Interviewer: The binder covers a mostly helical surface of an archaeal type-4 uracil-DNA glycosylase, a DNA repair enzyme.

The target is: MTLEELHEVIKNCTRCPLHKTRRNAVPGEGDIKLGIMIVGEAPGASEDEVGRPFVGAAGQLLTKTLAELGIQRGDVYITNVVKCRPPGNRPPAREEAAACLPYLLKQISILKPKRVVALGAVSAKTLLGLVGKEVEKVGDVRGRCYPGKIAGVQLEICVTYHPAAVLRNPRLGEDFRRDIATFFKGGLDRYF

The starting minibinder, with 86 residues, is: GEESESLFELFEGFTDEEVRQVMRALMFMGDDDEDLEKMLRDLIRQAERFAEDARRRGDIEAEQKARRQIRIFMEFLEEVRRRMSQ

A model of the two together, with the target as the first chain:
């Protein structure tokens, strides 16, 4: 199955109740040129409207942060744990994540990222949970990368705050920017 | 079974270890084990129907895979029930 075929499956998915309230499923976008995948929580209102991940205010902060490091967002594959917007932008329910999580494993299996950047608590708990590490607080695990194997792919899981949390609490901004800089600096490009 | 019917189909092509990875991640998302307990019961019911259908058509490999997955789901269901009793 190609990534394009998987995106079409996701766009037409009816596996959980979120399909009844979404405008558009949001599979993901971008290239794996840097060997890096970014994974957020779920689409918000702007993402739901246009069918693209991270295009609202939080997404603009992410895009700006990457641009300040000389990184074009199109060179990074960007997706979420859950591909459909929960009503009212509430966190996804466990059943919604369960129905959607196999898509994330298929994306990883196809793209074979060397590094997955988890943005926020939902993403961090999901990705670290896949490799058997339990997380209580993003603050306890952020700023570091953890080795693991997901869907047969050996990779690192790197954790920072969700940009929406940074917008609500600008005190997190320095850590967020430093974390992103660390995760994109120097590592993967030098080896491949 | 329309509430969880699609979940079992999504594990098609996954190894037993990949199924365990997903279940473990869901355990660590836990706020409300009653919802997880119900989801696991629904998954088991779907997998049992699939296994019986495979048995009736003589597809031994599909039946055996489904029954391995049922055992995985039952392991996690038992763990969830243990957590709920605390």
């Amino acid at each position: 199955m190609t990534l394009e075929e998987l995106h079409e499956v996701i766009k037409n998915c009816t596996r959980c109740p979120l399909h009844k309230t979404r405008r558009n499923a949001v599979p993901g976008e971008g290239d794996i040129k840097l060997g890096i995948m970014i994974v957020g929580e779920a689409p918000g209102a702007s993402e739901d409207e246009v069918g693209r991940p991270f295009v609202g205010a939080a997404g603009q902060l992410l895009t700006k942060t990457l641009a300040e490091l000389g990184i074009q967002r199109g060179d990074v594959y960007i997706t979420n744990v859950v591909k459909c917007r929960p009503p009212g932008n509430r966190p996804p329910a466990r059943e919604e994540a369960a129905a959607c999580l196999p898509y994330l494993l298929k994306q990883i299996s196809i793209l074979k990222p060397k590094r997955v950047v988890a943005l926020g608590a939902v993403s961090a708990k999901t990705l670290l949970g896949l490799v058997g590490k339990e997380v209580e607080k993003v603050g306890d695990v952020r700023g570091r990368c953890y080795p693991g194997k997901i869907a047969g792919v050996q990779l690192e899981i790197c954790v920072t705050y969700h940009p929406a949390a940074v917008l609500r609490n600008p005190r997190l901004g320095e850590d967020f920017r430093r974390d992103i800089a660390t995760f994109f600096k120097g590592g993967l490009d030098r080896y491949f | 079974g329309e509430e969880s019917e699609s979940l079992f189909e999504l594990f098609e092509g996954f190894t037993d270890e990949e199924v365990r990875q997903v279940m473990r991640a869901l355990m660590f998302m836990g706020d409300d084990d009653e919802d997880l307990e119900k989801m696991l019961r629904d998954l088991i019911r779907q997998a049992e129907r699939f296994a019986e259908d495979a048995r009736r058509r003589g597809d031994i490999e599909a039946e055996q895979k489904a029954r391995r997955q049922i055992r995985i789901f039952m392991e996690f269901l038992e763990e969830v029930r243990r957590r709920m009793s605390q």

What is that surface like?

Designer: It is a largely nonpolar stretch from Ala97 to Leu105, with Leu130 alongside and Arg94 and Lys106 at its ends. All structures and binding outcomes here are computed, not measured. Each mutant is compared with the incumbent, the best design so far.

Interviewer: Take L7D/F11L/L26G. Binder Leu7 touches target Ala99, Leu26 meets target Arg94 and Ala98, and Phe11 has no steady partner.

Designer: The predicted loss is large, and no reliable placement emerges. Glycine probably costs both packing and helix stability, though the changes can't be separated.

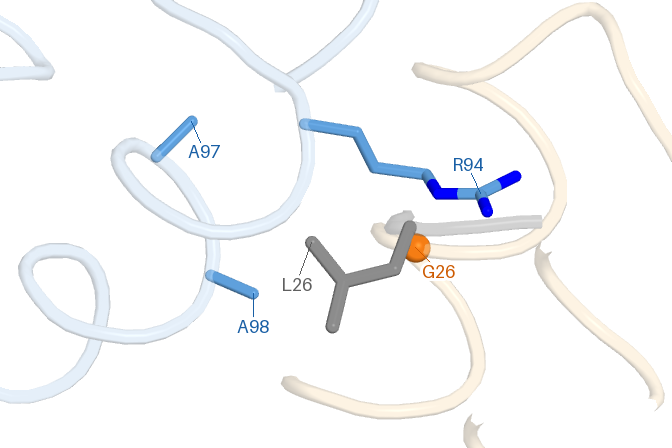
L26G is shown near target Arg94, Ala97 and Ala98, with the old side chain gray, the new orange and target residues blue. These views use one predicted model apiece and draw its polar contacts as dashes; the text counts only contacts that most of the models share.

Interviewer: And L7Y/Q21Y? Leu7 rests on target Ala99, while Gln21 hydrogen-bonds to the backbone of target Leu130 and Lys149.

Designer: It comes out far behind in the prediction. Tyr7 reaches target Glu95 instead. Tyr21 adds contact with target Ile150 but loses the Leu130 hydrogen bond, so glutamine's amide may suit this backbone better.

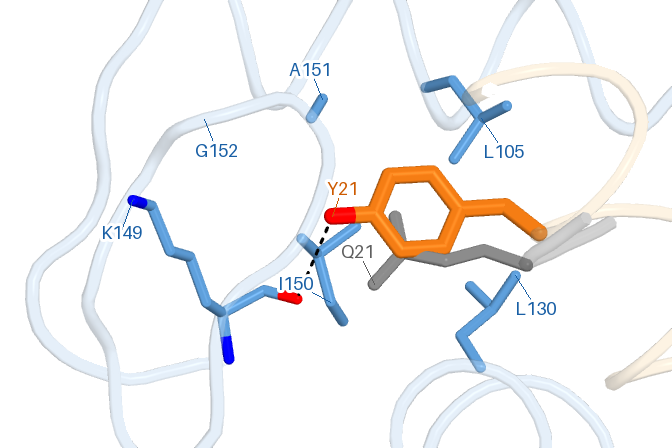
Q21Y is shown with target Leu130, Lys149 and Ile150.

Interviewer: What about E18Q/F28W/M29I? Glu18 touches target Ala151, Phe28 spans target Gly129 and Gly132 through Glu134, and Met29 meets target Arg94, Ala97 and Thr126.

Designer: This is predicted to weaken binding greatly. Gln18 only grazes the target, and Trp28 keeps just target Glu134. Ile29 gains a backbone hydrogen bond to target Arg94, but its branched side chain may suit the helix poorly.

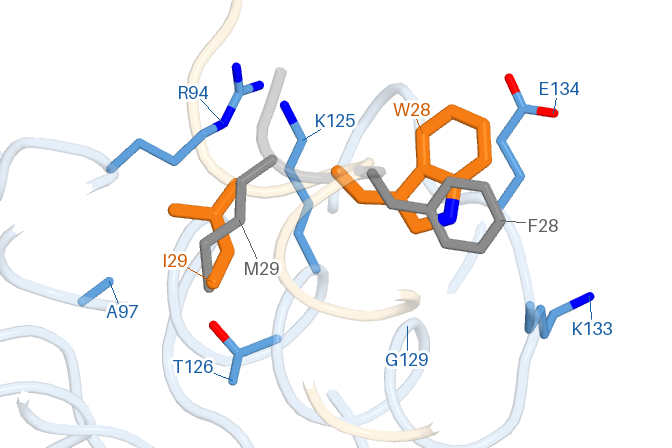
F28W and M29I appear with target Arg94, Ala97, Thr126 and Glu134.

Interviewer: In V22I/F28A/L43F, Val22 sits against target Leu101 and Leu105, Phe28 covers the loop around target Gly132, and Leu43 has no steady contact.

Designer: That is a predicted gain, making it the incumbent. Ile22 meets target Pro102 and Leu105, perhaps filling the nonpolar patch better. Ala28 and Phe43 touch the target only lightly, so Phe28's broad contact appears dispensable.

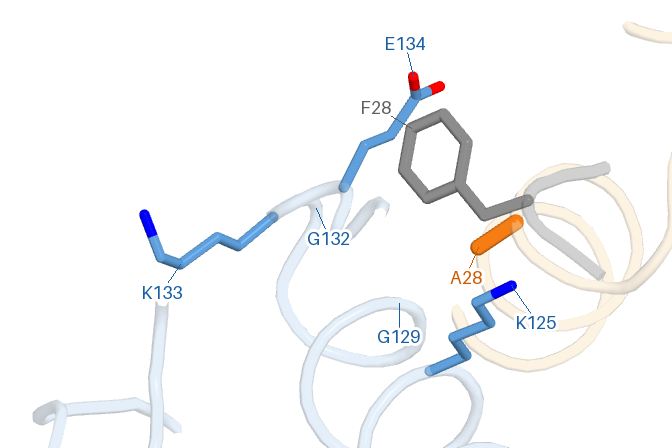
F28A is shown with target Lys125, Gly129 and Glu134.

Interviewer: How does M29L/F50D fare? Met29 now lies on target Ala97, and Phe50 makes no lasting target contact.

Designer: It is predicted to strengthen binding, and both changes stay. Leu29 reaches target Val122 and forms a backbone hydrogen bond with target Arg94, while binder Leu10 and Phe11 settle on target Pro102. Leucine may fit better, but Asp50 could contribute indirectly.

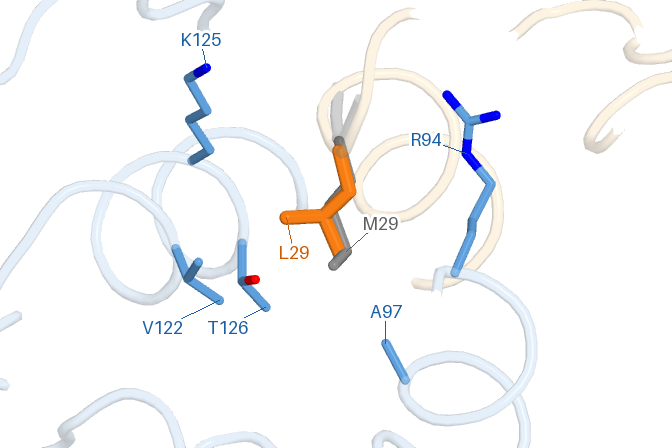
M29L is shown with target Arg94, Ala97 and Val122.

Interviewer: Consider L10M/L26A. Leu10 touches target Arg15, Ala99 and Pro102. Leu26 covers target Ala97 and Ala98, with a backbone hydrogen bond to Arg94.

Designer: The pair is predicted to be harmful. Met10 keeps the same partners, whereas Ala26 loses the hydrogen bond and most of the packing, making it the likelier cause.

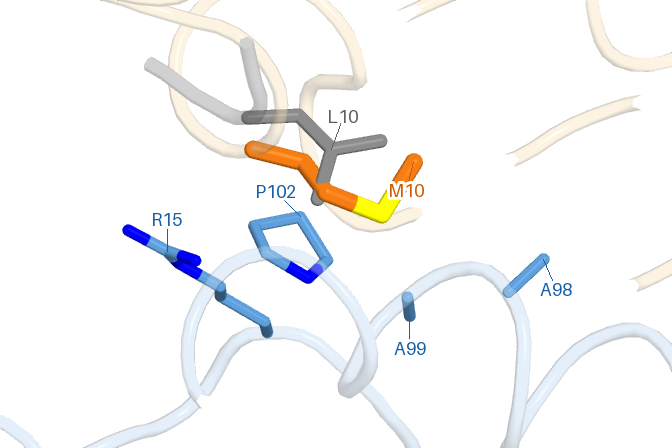
L10M appears with target Arg15, Ala99 and Pro102.

Interviewer: What of E18D/L26A/G30A? Glu18 lies against target Leu105 and Ala151, while Leu26 and Gly30 make backbone hydrogen bonds with target Arg94.

Designer: The prediction puts it far behind. Asp18 makes only light contact, Ala26 has no steady partner, and both hydrogen bonds disappear. A disturbed fit around the arginine is a plausible reason.

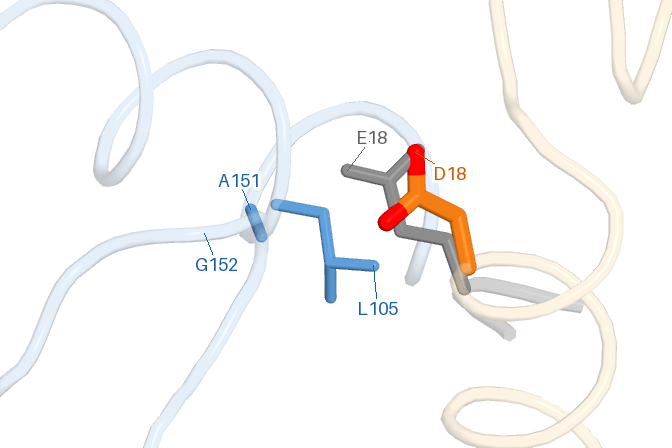
E18D is shown with target Leu105, Ala151 and Gly152.

Interviewer: E18Y/G30D also replaces Glu18, against target Leu105 and Ala151, and Gly30, bonded to target Arg94.

Designer: It brings a large predicted loss. Tyr18 keeps its partners and adds a hydrogen bond to the Ala151 backbone, but binder positions 29 and 30 lose theirs to Arg94. This loop may need glycine's freedom to turn.

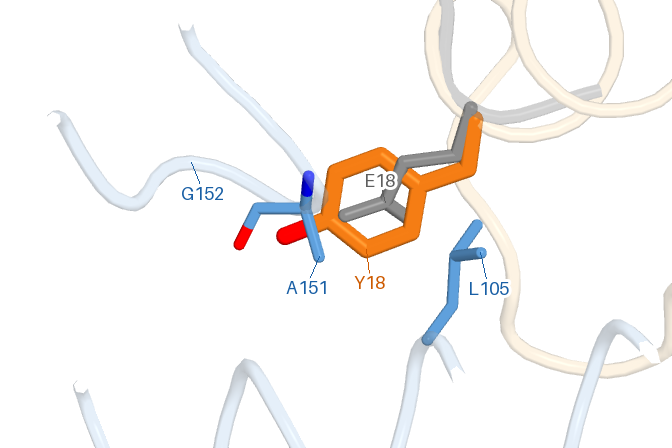
E18Y is shown with target Leu105, Ala151 and Gly152.

Interviewer: And E18D/D32N/D33Y? Glu18 has those same contacts, Asp32 makes a backbone hydrogen bond with target Arg94, and Asp33 grazes that arginine.

Designer: This comes out ahead in the prediction and becomes the incumbent. Asn32 keeps the bond, while Asp18 and Tyr33 touch only lightly. Binder Asp35 now lies against Arg94, and binder Arg83 moves from that like charge to a salt bridge with target Glu134. The better charge pairing may explain the gain.

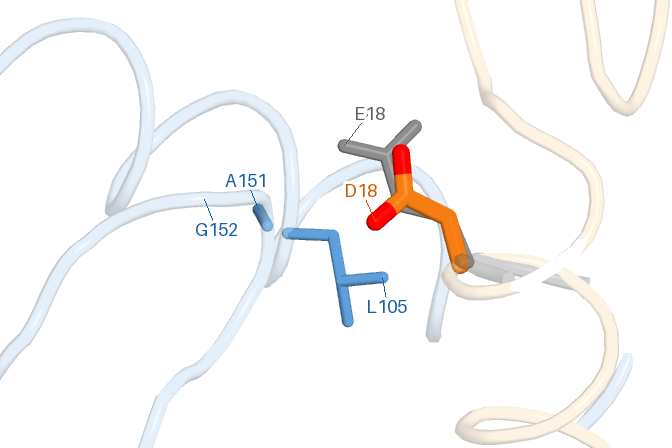
E18D appears beside target Leu105, Ala151 and Gly152.

Interviewer: In S6L/M27I/D35L, Ser6 has no steady partner, Met27 brushes target Arg94, and Asp35 forms a salt bridge with it.

Designer: Binding is predicted to diminish sharply. The binder shifts, putting Leu6 on target Val9 and Leu35 on target Cys16 and Ala99, with Ile27 out of contact. Binder Phe11 and Phe14 leave target Pro102. Losing the salt bridge may remove an anchor.

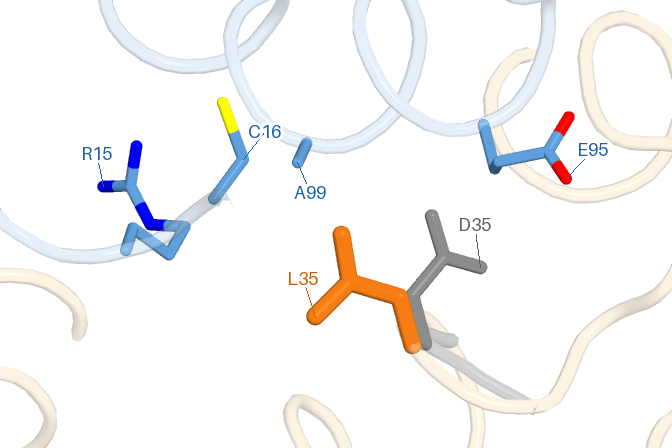
D35L is shown near target Cys16 and Ala99, with the old binder laid onto the new pose.

Interviewer: What about D18E/I22F/L36F? Asp18 skims target Leu105, Ala151 and Gly152, Ile22 rests on target Leu101 and Leu105, and Leu36 on target Arg94.

Designer: That is a predicted loss. Glu18 remains peripheral and Phe36 retains Arg94. Phe22 trades target Leu105 for Ala98 and Pro102, and binder Phe11 loses Pro102, suggesting that the ring crowds this patch.

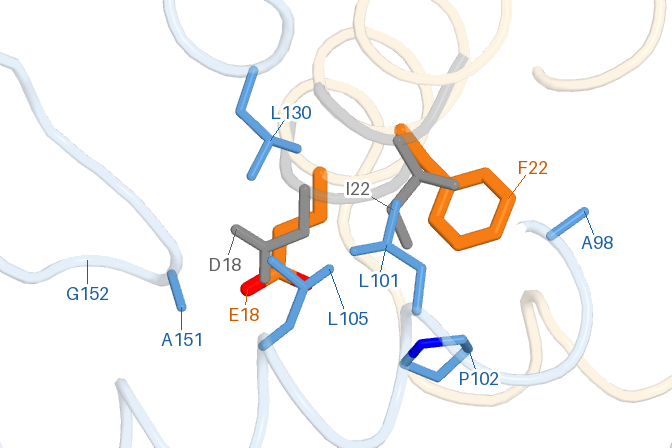
I22F and D18E appear with target Leu101, Pro102, Leu105 and Ala151.

Interviewer: Take I22Y/A25Y/L36F. Ile22 and Leu36 start from those same contacts, and Ala25 sits against target Thr126 and Leu130.

Designer: It is predicted to be very harmful. Both tyrosines find extra partners, including a Tyr22 hydrogen bond to the target Ala98 backbone. However, the binder shifts, Phe36 disengages and binder Phe14 leaves target Pro102. The rings are probably too bulky for this close fit.

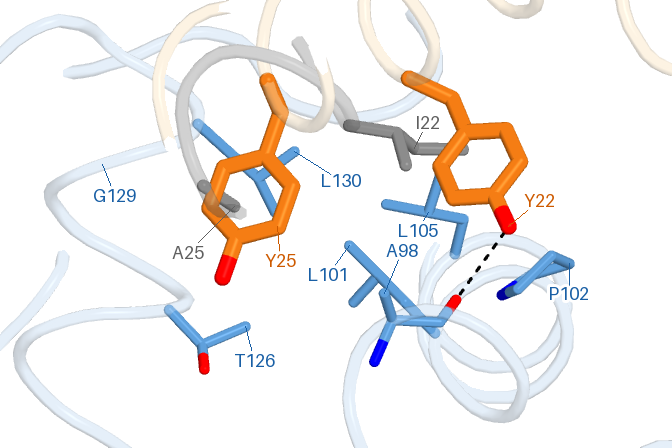
I22Y and A25Y are shown with target Ala98, Leu101, Thr126 and Leu130.

Interviewer: And E9K/L10K/M27Q? Glu9 brushes target Arg15, Leu10 lies on target Arg15, Ala99 and Pro102, and Met27 skims target Arg94.

Designer: It falls behind in the prediction. Gln27 still skims Arg94, but Lys9 loses contact and Lys10 keeps little. The lysines likely give up nonpolar packing while bringing positive charge toward Arg15.

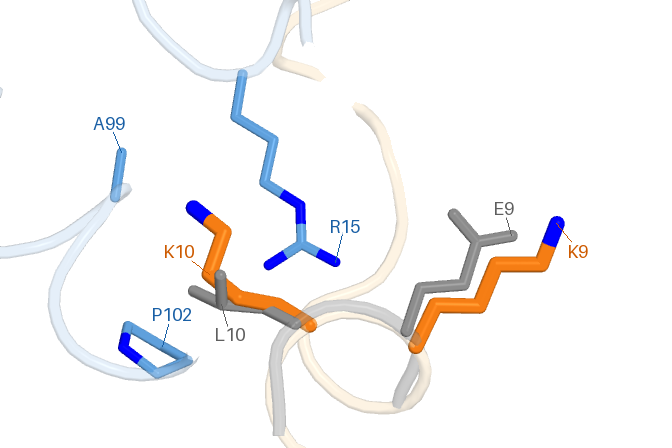
L10K and E9K appear with target Arg15, Ala99 and Pro102.

Interviewer: In S4D/I22D/D35E, Ser4 has no steady contact, Ile22 covers target Leu101 and Leu105, and Asp35 pairs with target Arg94.

Designer: The predicted loss is severe, with no dependable bound arrangement. Burying aspartate against leucines is the likeliest cause, so this says little about Glu35.

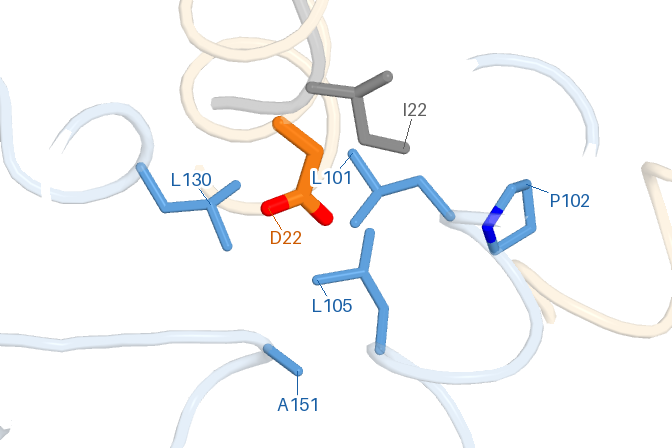
I22D is shown with target Leu101, Pro102 and Leu105.

Interviewer: How about S4H/L36E? Ser4 has no lasting partner, and Leu36 leans on target Arg94.

Designer: It is predicted to weaken binding substantially. His4 finds no partner either. Glu36 forms a salt bridge with Arg94, yet binder Leu26, Gly30 and Asn32 lose their backbone hydrogen bonds to it. Leucine may hold the arginine where those bonds can form.

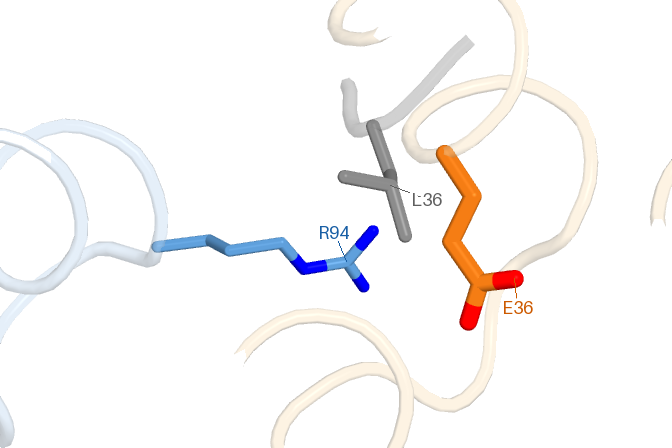
L36E is shown with target Arg94.

Interviewer: And F14Q/L36Q? Phe14 covers target Pro102, Leu105 and Lys106, and Leu36 lies along target Arg94.

Designer: This comes out well behind in the prediction. Gln14 keeps only Pro102, Gln36 hardly reaches Arg94, and binder Leu26 and Gly30 lose their bonds to it. Both sites seem to prefer nonpolar side chains.

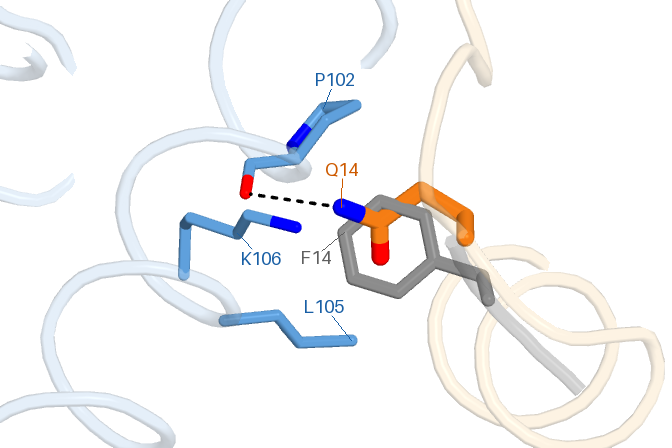
F14Q is shown with target Pro102, Leu105 and Lys106.

Interviewer: Which design is best overall?

Designer: The one combining V22I/F28A/L43F, M29L/F50D and E18D/D32N/D33Y. It has a large predicted gain over the start and a confidently modelled interface.

Its sequence is: GEESESLFELFEGFTDEDVRQIMRALMALGDNYEDLEKMLRDFIRQAERDAEDARRRGDIEAEQKARRQIRIFMEFLEEVRRRMSQ

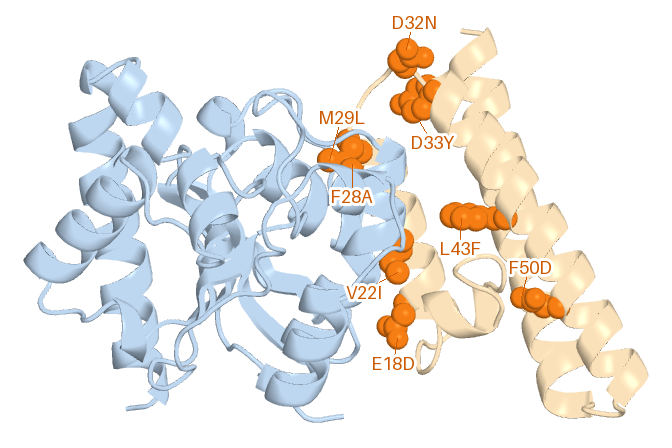
The final complex shows the target in pale blue, the binder in pale orange and the changed side chains as orange spheres.

Interviewer: What does this target want from a binder?

Designer: Since the changes came in groups, individual preferences are inferences. The predictions favor nonpolar cover for target Leu101, Pro102 and Leu105, supplied by binder Leu10, Phe11, Phe14 and a medium-sized Ile22. Nearby, they favor Gln21 for bonding to the target backbone, a small Ala25 against target Leu130, and Leu29 against target Val122.

Target Arg94 is best surrounded by backbone hydrogen bonds from binder Leu26, Gly30 and Asn32, a salt bridge from Asp35, and nonpolar support from Leu36 and Met39. Binder Arg83 pairs with target Glu134.

The predictions disfavor rings at binder positions 22 and 25, polar or charged residues at 10, 14, 22 and 36, shrinking Leu26, and replacing Gly30. An added contact seems a poor bargain when it disrupts the arrangement around target Arg94.